# Interface replacements in a minibinder against a rubrerythrin domain

The starting design is an 89-residue minibinder that lays two long helices and a short third one against a largely helical target, the rubrerythrin diiron-binding domain-containing protein of a Nitrososphaerota archaeon. All structures and binding effects described here are computed predictions, not experimental observations.

Target sequence: METYLGEEPDTQGALEFLCLGEGGEVTHYEVLTAVAKEVKNKKFGTKVRAILKEEDRHLALCTKLAKDNASSE

Starting binder sequence: SNKPMTKEQKDAFKVQIKNLAGMDDTLKEFRKIIKKMADDADEKGGSDAYKAAIPELQKIVKSMKTFSEARMAFLEKNFPKQTKKILAQ

Binder helix 1 runs along target residues F17, L18, H28, L32 and V35. Helix 2 returns past target F44, Y29, H58 and L65, crossing the acidic pair E22 and E25 on the way. The binder's N-terminal loop lies beside target residues P9 to Q12. Each design below is made from, and compared with, the parent sequence, meaning the best design up to that point.

## 1. S1N and L75E

Combining S1N at the binder's N terminus with L75E in helix 2 makes predicted binding much weaker. In the parent, S1 only grazes the target, whereas L75 sits against target L18, L61 and L65. The variant cannot be placed reliably. A carboxylate among three leucines is the likelier cause, although the two replacements are not separated.

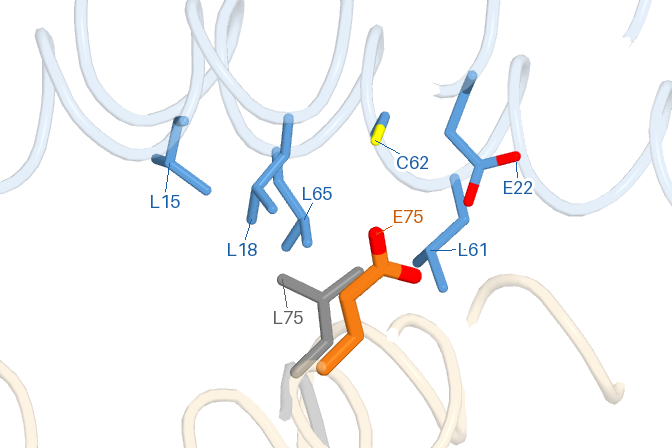
L75E beside target L15, L18, L61 and L65, with the old side chain gray, the new one orange and target residues blue. Throughout, dashed lines are the polar contacts of just the one model drawn; the description keeps to bonds found in a majority of the models.

## 2. R71E

R71E, in helix 2, is predicted to be severely deleterious. The arginine lies against target L18, G21 and E22 and forms salt bridges with E22 and E25. With glutamate, no dependable bound arrangement emerges, probably because reversing the charge turns attraction to the acidic pair into repulsion.

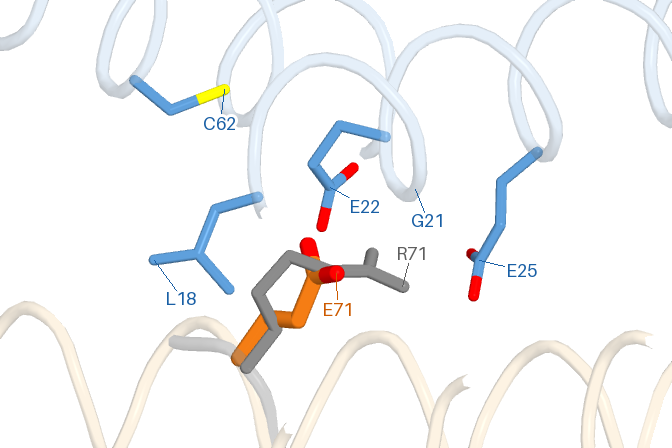
R71E with target L18, G21, E22 and E25.

## 3. F13L

With F13L in helix 1, the modelled interaction gets far weaker. The phenylalanine ring spans target P9, A14, F17 and L18, while the leucine variant's position on the target is uncertain. Leucine is also hydrophobic, so the site appears to need the size or flat shape of the ring.

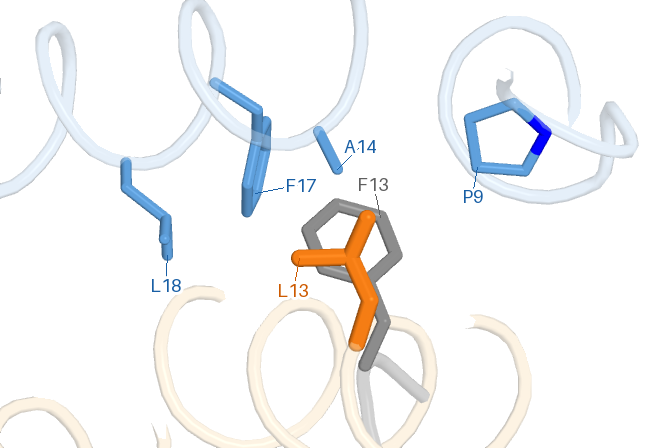
F13L, with the variant laid onto the parent's pose, near target P9, A14, F17 and L18.

## 4. L27Y

The helix 1 replacement L27Y is predicted to boost binding greatly. Leucine rests against target H28; tyrosine keeps that contact and adds a hydrogen bond to the backbone of target E25. An aromatic ring beside the histidine and a hydroxyl able to reach the main chain may both contribute. This design becomes the parent sequence.

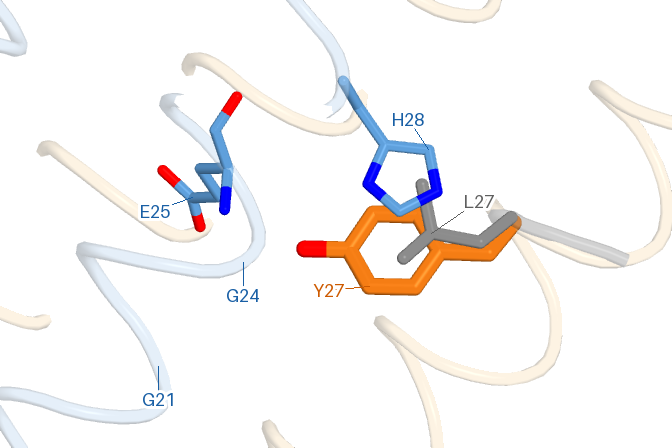
L27Y alongside target G21, G24, E25 and H28.

## 5. A49S

Predicted binding is much weaker after A49S in helix 2. Neither alanine nor serine makes a lasting contact with the target. Elsewhere, binder K10 loses its packing against target E8, and binder L87 gains a backbone hydrogen bond to target R57. These distant shifts do not explain so large an effect.

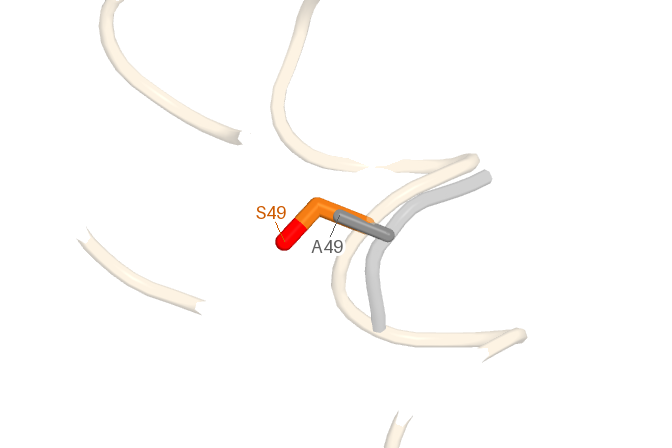
A49S, with no target residue near enough to be drawn.

## 6. Q58R

Q58R, in helix 2, is predicted to diminish binding. Both side chains lean on target F44, but arginine brings a positive charge close to target K47, which suggests repulsion. Other contacts rearrange too, and the losses include hydrogen bonds from binder Y27 to the target E25 backbone and from binder Y50 to target E38.

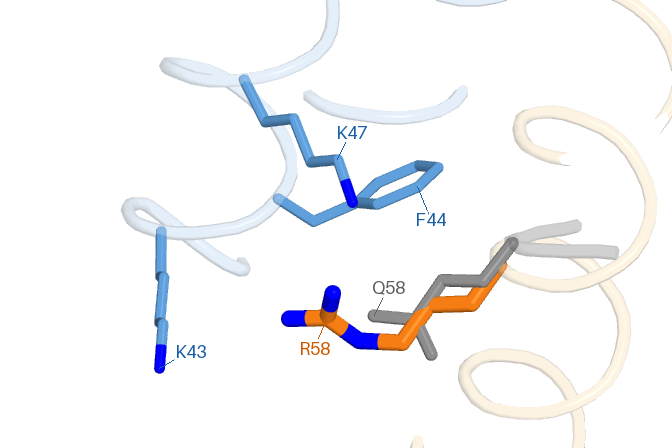
Q58R next to target K43, F44 and K47.

## 7. Q16L

With Q16L in helix 1, the modelled interaction gets stronger. Either residue contacts target L18, but leucine presumably suits that nonpolar neighbour better than an amide does. Packing shifts elsewhere, and binder Y27 loses its hydrogen bond to the target E25 backbone, so that bond appears dispensable. Q16L joins L27Y in the parent sequence.

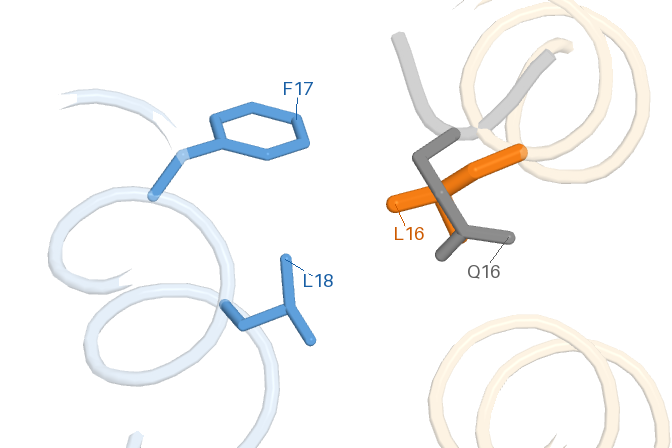
Q16L facing target F17 and L18.

## 8. N2F

N2F, in the N-terminal loop, is predicted to be neutral. Asparagine touches target D10 and hydrogen-bonds to it, whereas phenylalanine settles against target Q12. One peripheral contact may simply offset the other. The parent sequence keeps N2.

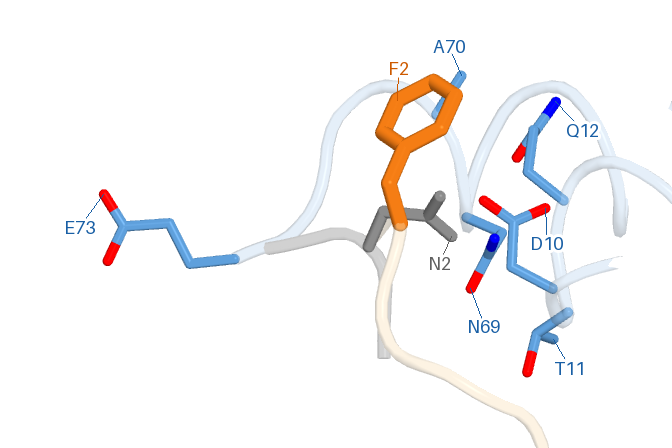
N2F with nearby target residues, including D10, T11 and Q12.

## 9. L16I and F30Q

Together, the helix 1 replacements L16I and F30Q are predicted to be highly damaging. Isoleucine retains the contact with target L18 and adds F17. Binder F30 covers target H28, V31 and L32, while glutamine packs only against L32 and hydrogen-bonds to the H28 backbone. A polar amide may fit this largely nonpolar patch poorly, and β-branched isoleucine is less favorable in a helix than leucine. Either could be responsible.

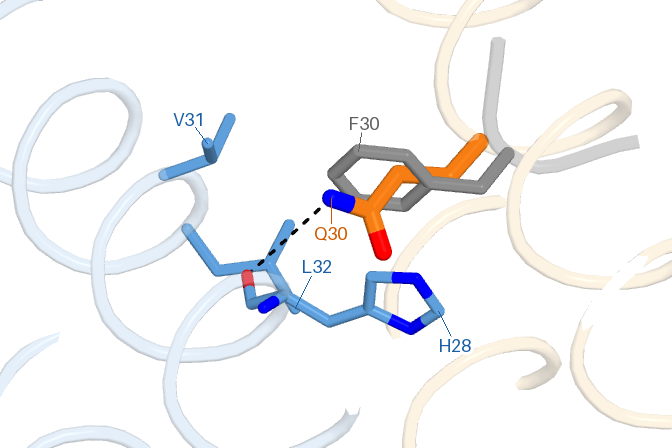
F30Q opposite target H28, V31 and L32.

## 10. F79L

F79L, in the loop after helix 2, makes predicted binding far weaker. Phenylalanine bridges target L15 and L65, but leucine reaches only L15. The main-chain hydrogen bond between binder K3 and target T11 also disappears. The smaller side chain probably leaves this end of the interface less well filled.

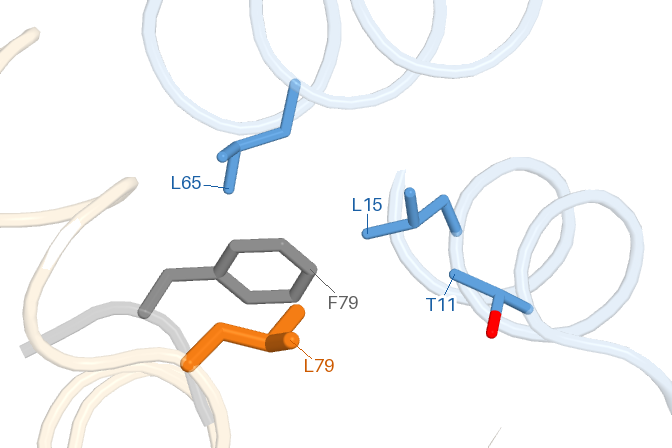
F79L among target T11, L15 and L65.

## 11. F30Y and L87F

The pairing of F30Y in helix 1 with L87F in helix 3 is predicted to be tolerated, with essentially no change in binding. Tyrosine holds on to target H28 and L32 but gives up V31. Binder position 87 only skims the target near H58 with either side chain. Unless opposing effects cancel, the V31 contact seems inessential. Neither replacement is carried forward.

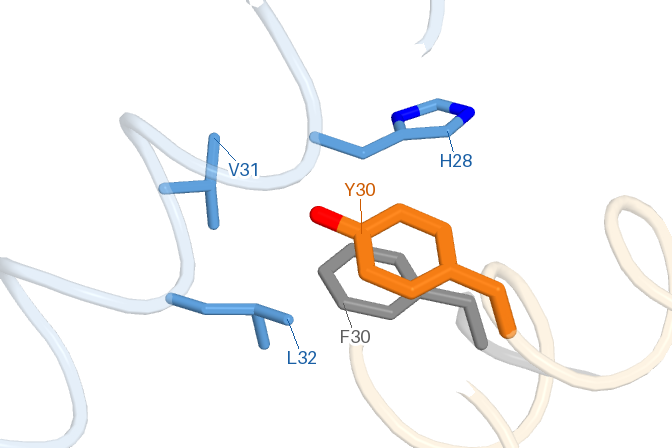
F30Y beside target H28, V31 and L32.

## 12. M64A

M64A, in helix 2, is predicted to diminish binding sharply. Methionine reaches target E25, H28 and Y29 near the middle of the interface, and the alanine variant has no well-defined placement. A methyl group is probably too short to fill the same space.

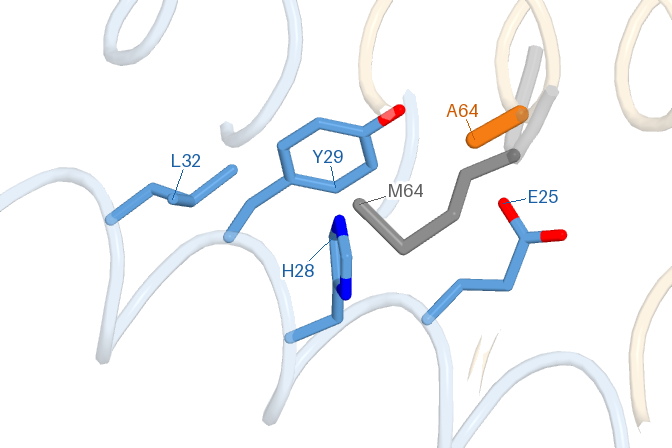
M64A with target E25, H28, Y29 and L32.

## 13. M72E

The modelled interaction gets weaker with M72E in helix 2. Methionine and glutamate both rest on target H58, so the contacts alone do not account for the difference. One possibility is the cost of partly burying a charge without a salt bridge to compensate.

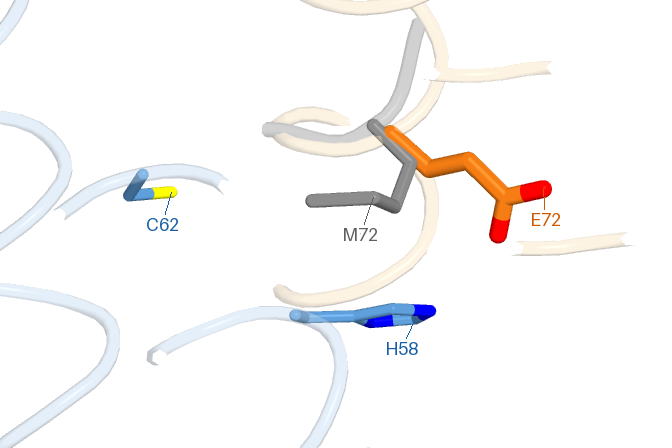
M72E near target H58 and C62.

## 14. R71S

After R71S in helix 2, predicted binding is much weaker. Serine hydrogen-bonds to target E22, but arginine's salt bridges to E22 and E25 are gone, as is its packing against L18, G21 and E22. Read with R71E, this suggests that avoiding repulsion is insufficient, and that the site benefits from a long, positively charged side chain.

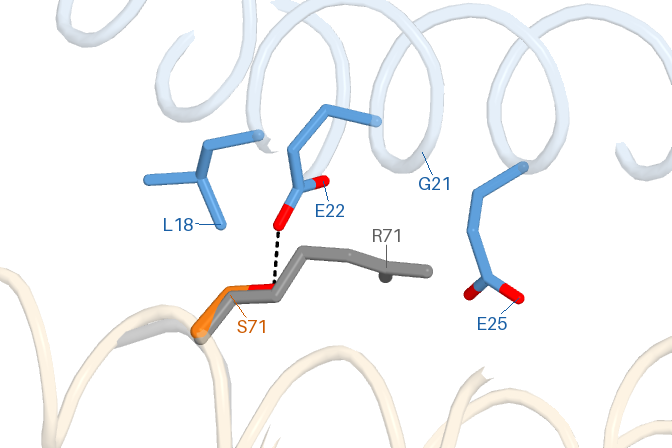
R71S facing target L18, G21, E22 and E25.

## 15. M23E and F30M

M23E and F30M, both in helix 1, are jointly predicted to be beneficial. Binder M30 preserves the ring's contacts with target H28, V31 and L32, and its flexibility may ease nearby packing, since binder I34 and M37 gain contacts with target V35 and V39, respectively.

Binder M23 has no persistent contact in the parent, and E23 lies near the like charge of target E25, which offers no obvious advantage. Neither replacement can be credited alone, and both enter the parent sequence.

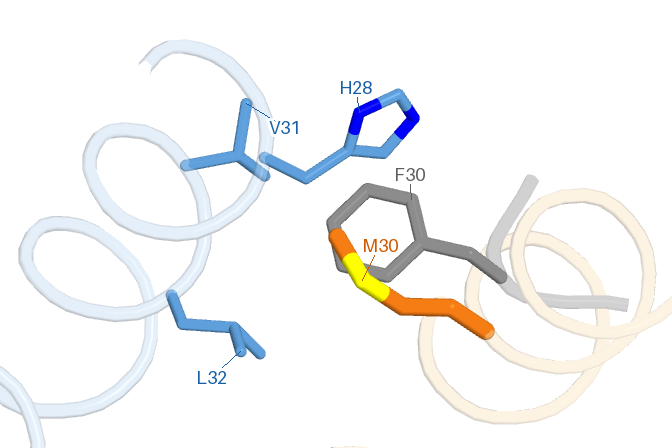
F30M alongside target H28, V31 and L32.

## 16. L57H

L57H, in helix 2, is predicted to be strongly deleterious. Leucine nestles against target L32 and F44, whereas the histidine variant yields no trustworthy complex. The polar imidazole probably matches these hydrophobic neighbours poorly.

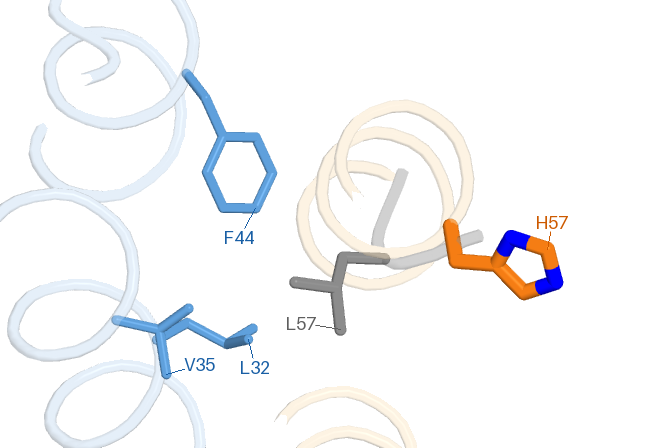
L57H, with the variant laid onto the parent's pose, near target L32, V35 and F44.

## The final design and what the target favors

The best design overall is design 15, which carries Q16L, M23E, L27Y and F30M. Its predicted binding is much stronger than that of the starting design, and its interface is modelled with confidence.

Final binder sequence: SNKPMTKEQKDAFKVLIKNLAGEDDTYKEMRKIIKKMADDADEKGGSDAYKAAIPELQKIVKSMKTFSEARMAFLEKNFPKQTKKILAQ

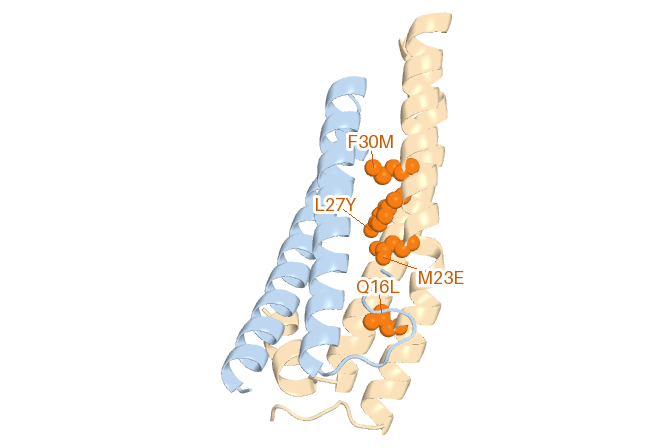
The final complex, with the target pale blue, the binder pale orange and side chains that differ from the start as orange spheres.

The predictions favor a long hydrophobic binding face with a well-placed positive charge, binder R71, at target E22 and E25. They prefer phenylalanine to leucine at binder positions 13 and 79, where a ring spans separate nonpolar target residues. They also favor leucine at binder 16 against target L18, tyrosine at 27 against target H28, leucine at 57 against target L32 and F44, and methionine at 64 against target H28 and Y29.

Evidence from paired replacements is less direct, but points to leucine at binder 75 and a sizeable, mostly nonpolar residue at 30. The contribution of binder E23 is unresolved, and positions 2 and 87 appear permissive.

The predictions argue against shrinking the main packing residues, putting polar or charged groups on hydrophobic patches, placing glutamate at binder 71 or 72, and bringing a positive charge near target K47. They also favor keeping alanine over serine at binder 49, even though that position makes no lasting contact with the target.